Engineer: The target is a DUF192 domain-containing protein from Bacillales.

Target sequence: MQLVIRETREVVASEVKEAYTFAKRLKGLMFTGRLPEWTAIHLAPCTSVHTFFMKYAIDVVHMDDQSMVTGVETGLKPGKLGKKFRGTHSIVELPAGTAAKTTLVPGQILVFEKGEI

Starting minibinder: GKMTEAEAFREFLPYIERVEAARPPSLSREERDREDFALLVRHFRERVGPEALAFVEPFRFAFFV

Backbone model:
């Protein structure tokens, strides 16, 4: 499964890990050494994140219940509370710098798609 | 003695994964999330202490809409 910006067709991540249970959302990226390039984790339902017990910075993308981007927080360092954005229903965490390499902005729709056969 | 918050999480994560894997499918996601959060609160109260509950509370808001 990959994550794509509907409007531009840019691939934001080529692999998406799903964190849809409490245990997976709670664990998130805690105690991990790194999030691989072009790998995302999608936390749902989720309204904000933190980076306690993480070892690296991440980019944080907030989405509403229609998968429209409500906010982007770049370079969130370990041991911090993430920002809150009105309307957030779920969150995607990406390697730090990914948002800057793409045209991610609030108002875009993110689509979760099967990779090419 | 008491353990740290990091140690309590390291202990709790594999435990709650097993609880979730064994849980009957009859509960809604919201009911399962409430039960799991209650287990997290109990775990921190027992393993870290009552003052740790303030640390745990943000995990309610961060994950449950």
């Amino acid at each position: 499964m990959q994550l794509v910006i509907r409007e531009t067709r840019e691939v934001v991540a080529s692999e998406v890990k799903e964190a849809y249970t409490f245990a997976k959302r709670l664990k998130g990226l805690m105690f991990t050494g790194r999030l691989p390039e072009w790998t995302a984790i999608h936390l749902a339902p989720c309204t904000s994140v933190h980076t306690f017990f993480m070892k690296y910075a991440i980019d944080v993308v907030h989405m509403d219940d229609q998968s429209m981007v409500t906010g982007v927080e770049t370079g969130l360092k370990p041991g911090k509370l993430g920002k809150k954005f009105r309307g957030t229903h779920s969150i995607v965490e990406l390697p730090a710098g990914t948002a800057a390499k793409t045209t991610l902005v609030p108002g875009q729709i993110l689509v979760f798609e099967k990779g090419e056969i | 003695g008491k353990m740290t918050e990091a140690e309590a999480f390291r202990e709790f994560l594999p435990y709650i994964e097993r609880v979730e894997a064994a849980r009957p499918p009859s509960l809604s996601r919201e009911e399962r999330d409430r039960e799991d959060f209650a287990l997290l609160v109990r775990h921190f109260r027992e393993r870290v202490g009552p003052e740790a509950l303030a640390f745990v509370e943000p995990f309610r808001f961060a994950f449950f809409v």

Analyst: All structures and outcomes here come from computational predictions of the interface, not from measurements.

Engineer: The first round is F12I, in binder helix 1, where F12 rests on target L26. What does it do to predicted affinity?

Analyst: Leaves it about unchanged. I12 has no lasting contact, and binder E20 loses its hydrogen bonds. New helix 1 packing on target F22 and A23 may compensate. The starting design remains the current lead.

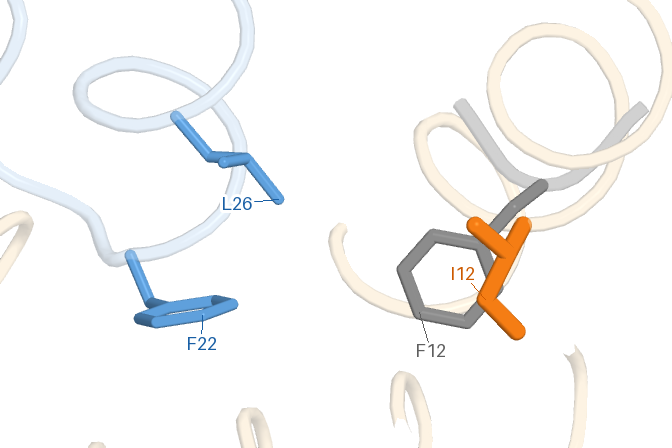
F12I near target F22 and L26, with old side chains gray, new ones orange and target residues blue. Each close-up shows one of several predicted models, with close polar atoms joined by dashes; a bond that most other predictions lack is treated as absent in the text.

Engineer: Next, F12R with F61L in helix 3, where F61 grazes target T47. Does the variant gain or lose affinity?

Analyst: It is predicted to lose heavily, with no reliable binding pose. A charge beside hydrophobic target L26 may be costly, but F61L could also be responsible.

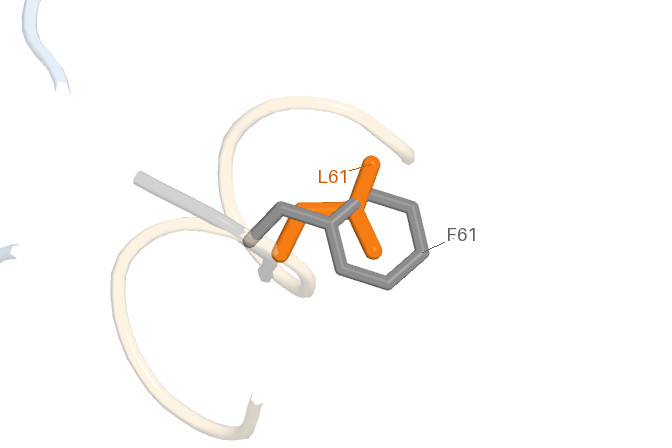
F61L laid onto the earlier pose, with no target residue close enough to draw.

Engineer: I only have budget for improvements. Does R29S with F59H qualify? Helix 2's R29 touches target P45, near positively charged R25; helix 3's F59 contacts target L26, M30 and H50.

Analyst: It doesn't; predicted binding is flat. Neither new residue keeps a stable contact. Relief of charge repulsion might offset the lost packing.

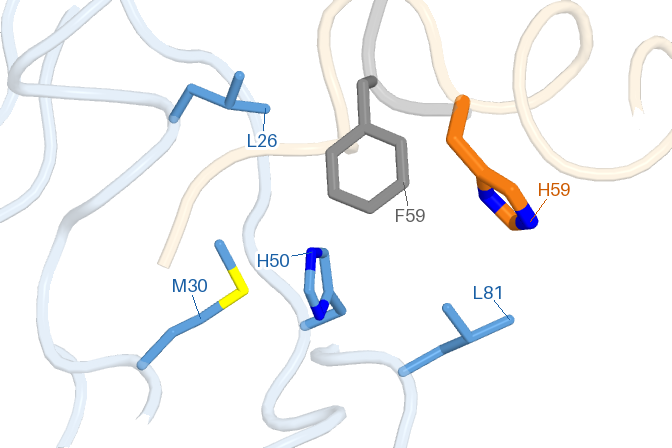
F59H with target L26, M30, H50 and L81.

Engineer: V65 ends the binder's tail, against target P45. Tell me what V65A does.

Analyst: It leaves modelled affinity about level. Alanine still reaches P45, so valine's extra bulk seems dispensable.

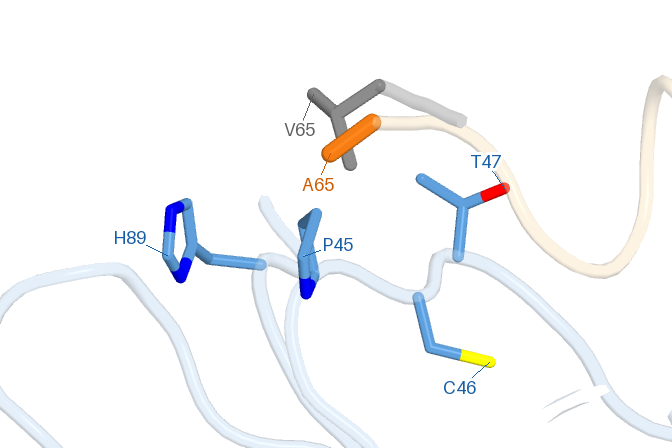
V65A with target P45, C46, T47 and H89.

Engineer: D33, in helix 2, forms a salt bridge with target R25. Is D33N a gain or a loss?

Analyst: A predicted loss. N33 only brushes target F22 and R25. Asparagine is similar in size but neutral, which suggests the negative charge matters.

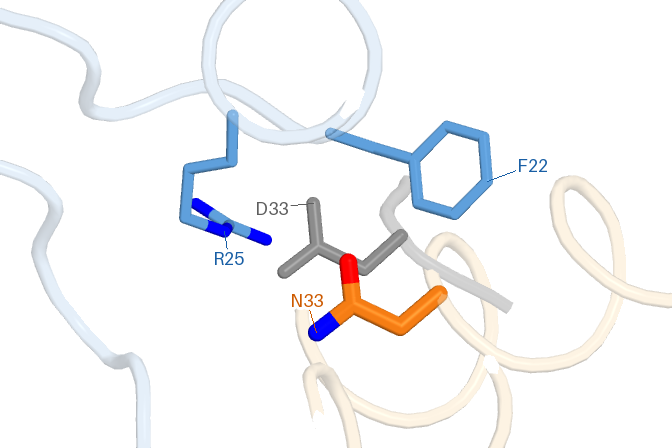
D33N with target F22 and R25.

Engineer: Does R29I with L40K earn a place? R29 touches target P45, and helix 2's L40 meets target L26.

Analyst: It doesn't; predicted binding drops sharply, and no dependable pose emerges. Position 29 tolerated serine, so I suspect lysine against hydrophobic L26, though neither change is isolated.

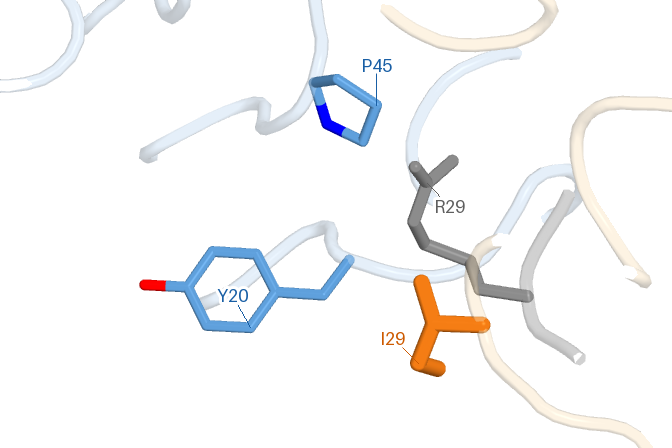
R29I laid onto the earlier pose, with target Y20 and P45.

Engineer: Helix 3's P58 has no persistent target contact. What does P58L do?

Analyst: It raises predicted affinity and becomes the current lead. L58 nestles against target F52 and L81, probably burying more hydrophobic surface. Removing proline may also steady the helix.

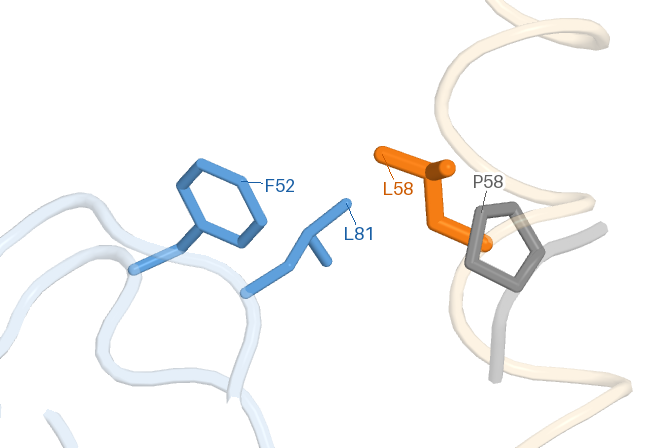
P58L with target F52 and L81.

Engineer: Now E20K with F61L. Helix 1's E20 hydrogen-bonds to target T21 and the A23 backbone; F61's backbone bonds to target T47. Gain or loss?

Analyst: A large predicted loss, with no trustworthy pose. Lysine cannot accept hydrogen bonds as glutamate does. But F61L was in an earlier collapse too, so the cause is uncertain.

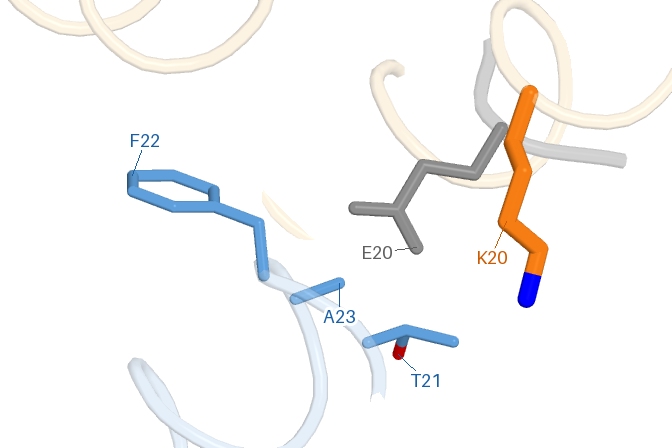
E20K with target T21, F22 and A23.

Engineer: Does D36R with F63Y qualify? Helix 2's D36 touches target F22, and the tail's F63 covers target F22, R25 and L26.

Analyst: It doesn't; computed binding is flat. R36 still touches F22, while Y63 moves to target L43, C46, V49 and H50, apparently trading one patch for another.

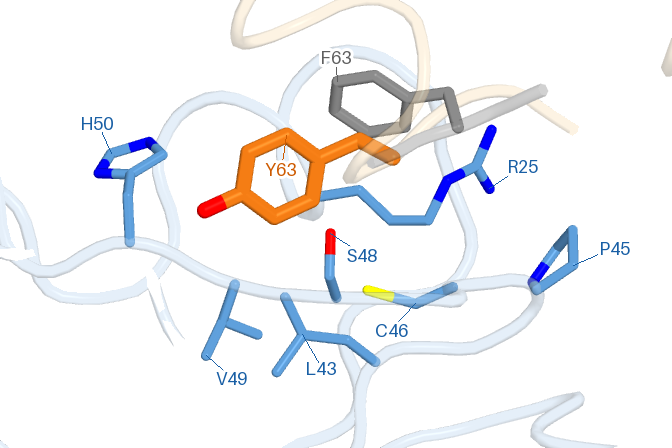
F63Y with target R25, L43, C46, V49 and H50.

Engineer: In the current lead, V65 no longer holds a contact. Tell me what V65Q does.

Analyst: It leaves predicted affinity much the same. Glutamine finds no regular partner either, which probably explains it.

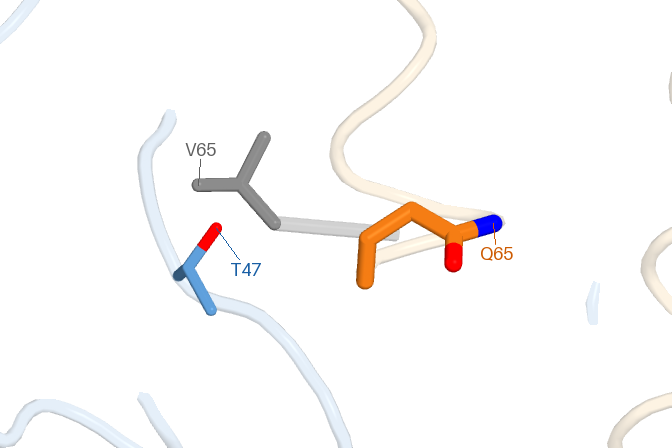
V65Q near target T47.

Engineer: E20M alters that hydrogen-bonding glutamate, and comes with F37E, where helix 2 leans on target F22. Which way does affinity go?

Analyst: Far down in the prediction, with no credible pose. Methionine lacks the carboxylate, and E37 would put charge against an aromatic ring. Either could be enough.

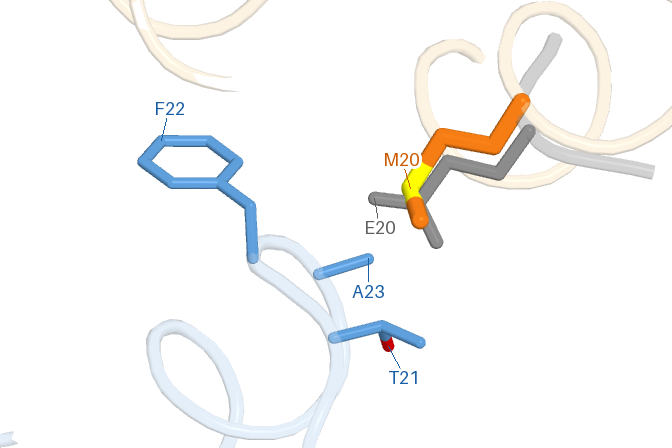
E20M with target T21, F22 and A23.

Engineer: Is F59Y with V65Q worth the budget? F59 contacts target L26, M30 and H50, while V65 sits free.

Analyst: It is; predicted binding goes up, making this the current lead. Y59 keeps L26 and H50 and adds a hydrogen bond to H50. Q65 merely skims target T47 and T88. Since V65Q alone was neutral, tyrosine is the likely source.

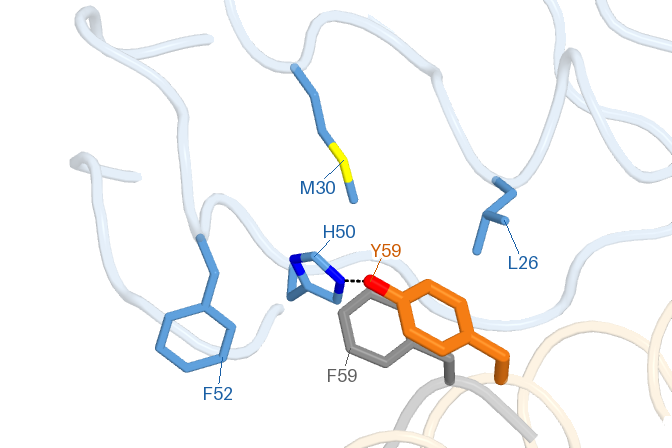
F59Y with target L26, M30, H50 and F52.

Engineer: What do L13I and Y15R do together in helix 1? L13 touches target L26, K27 and F31; Y15 has no regular contact.

Analyst: They leave modelled affinity about unchanged. I13 keeps only K27, and R15 stays unengaged, so the lost contacts appear expendable.

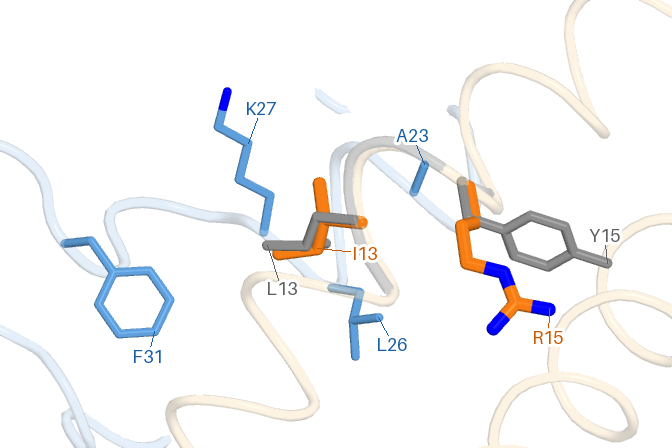
L13I and Y15R, with target A23, L26, K27 and F31.

Engineer: Helix 1's A6 meets target F53, and F37 meets target F22. Does A6M with F37W gain or lose?

Analyst: It loses predicted affinity. M6 adds target F31 and W37 keeps F22, though binder F63 loses F22. Crowding by the larger side chains is possible, but the contacts don't settle it.

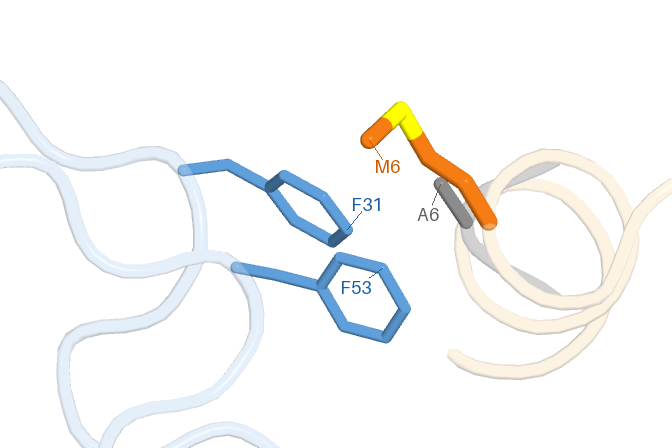
A6M with target F31 and F53.

Engineer: Does R29Q with F63V qualify? R29 touches target P45; F63 covers target F22, R25, L26 and C46.

Analyst: It qualifies; predicted binding rises, and it becomes the current lead. Q29 hydrogen-bonds to the target's Y20 backbone. V63 settles on target S48 and V49, while binder F64 takes over F22 and R25. The smaller residue may let the tail sit better, but I can't separate the two changes.

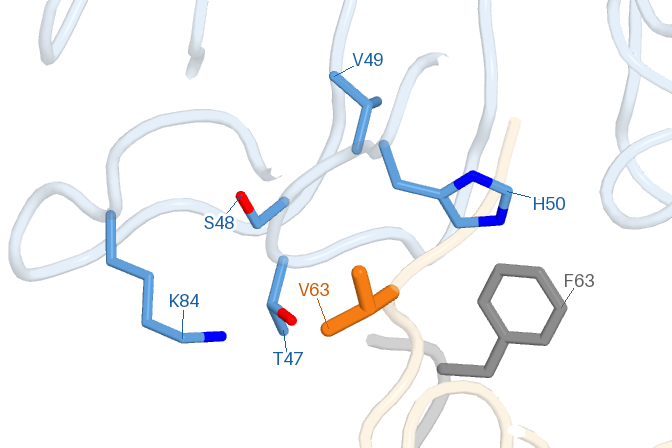
F63V, with the old binder laid onto the new pose, beside target S48, V49 and H50.

Engineer: Helix 1's F9 lies against target L26, M30, F31 and F53. Tell me what F9L does.

Analyst: It lowers predicted affinity greatly. Leucine touches the same residues, but the pose shifts, and binder Q29 and Y59 lose their hydrogen bonds. The aromatic ring probably fills this patch in a way that positions the whole binder.

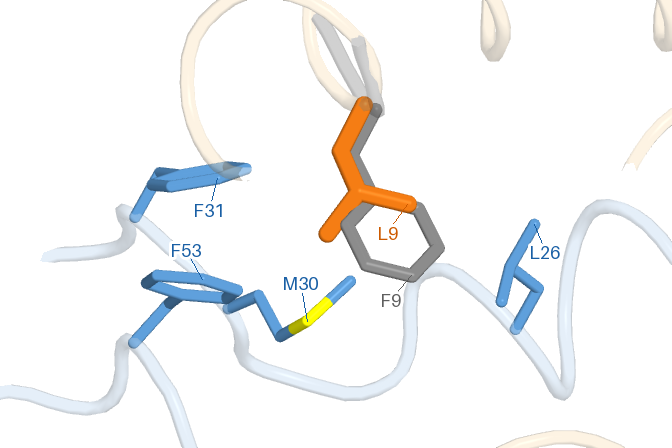
F9L with target L26, M30, F31 and F53.

Engineer: Now L13I with A62G. L13 touches target L26 and K27; the tail's A62 touches target C46 and bonds to T47 through its backbone. Gain or loss?

Analyst: A predicted gain, and both changes are kept. I13 retains K27. G62 keeps T47 and adds a backbone hydrogen bond with target S48, while binder V63 reaches target H50. Glycine's flexibility may let the tail follow the target's loop. L13I's earlier neutral pairing points toward A62G, without isolating it.

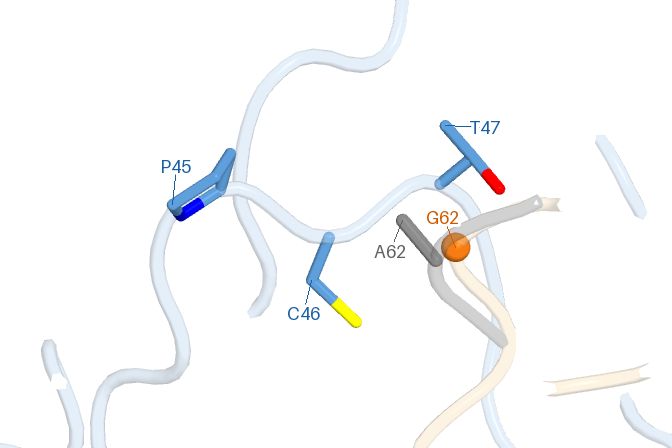
A62G with target P45, C46 and T47.

Engineer: Which design is best overall?

Analyst: That one, carrying L13I, R29Q, P58L, F59Y, A62G, F63V and V65Q. It is predicted to bind far better than the start, with a confidently modelled interface.

Final sequence: GKMTEAEAFREFIPYIERVEAARPPSLSQEERDREDFALLVRHFRERVGPEALAFVELYRFGVFQ

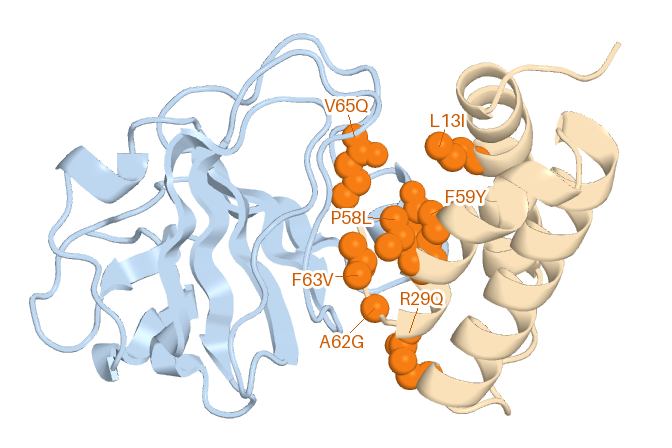
The final complex, target pale blue and binder pale orange, with side chains that differ from the start as orange spheres.

Engineer: What does this target want from a binder?

Analyst: The predictions favor hydrophobic cover for target F22, L26, M30, F31 and F53, above all phenylalanine at binder position 9, supported by F37 and L40. In helix 3, they favor leucine at 58 against target L81, and tyrosine at 59 bonding to target H50.

Around that core, they favor binder D33 pairing with target R25, and probably E20 accepting hydrogen bonds from target T21 through A23. Small residues at 62 and 63 seem to suit a tail whose backbone bonds to target T47, S48 and H50. In the final model, binder F64 covers target F22, and Q65 tucks against target M30, H50 and M54.

The predictions argue against leucine at 9 and against neutralizing 33. Less certainly, because these changes came in pairs, they disfavor charge at 12, 37 or 40, replacing E20 or F61, and enlarging 6 and 37 together.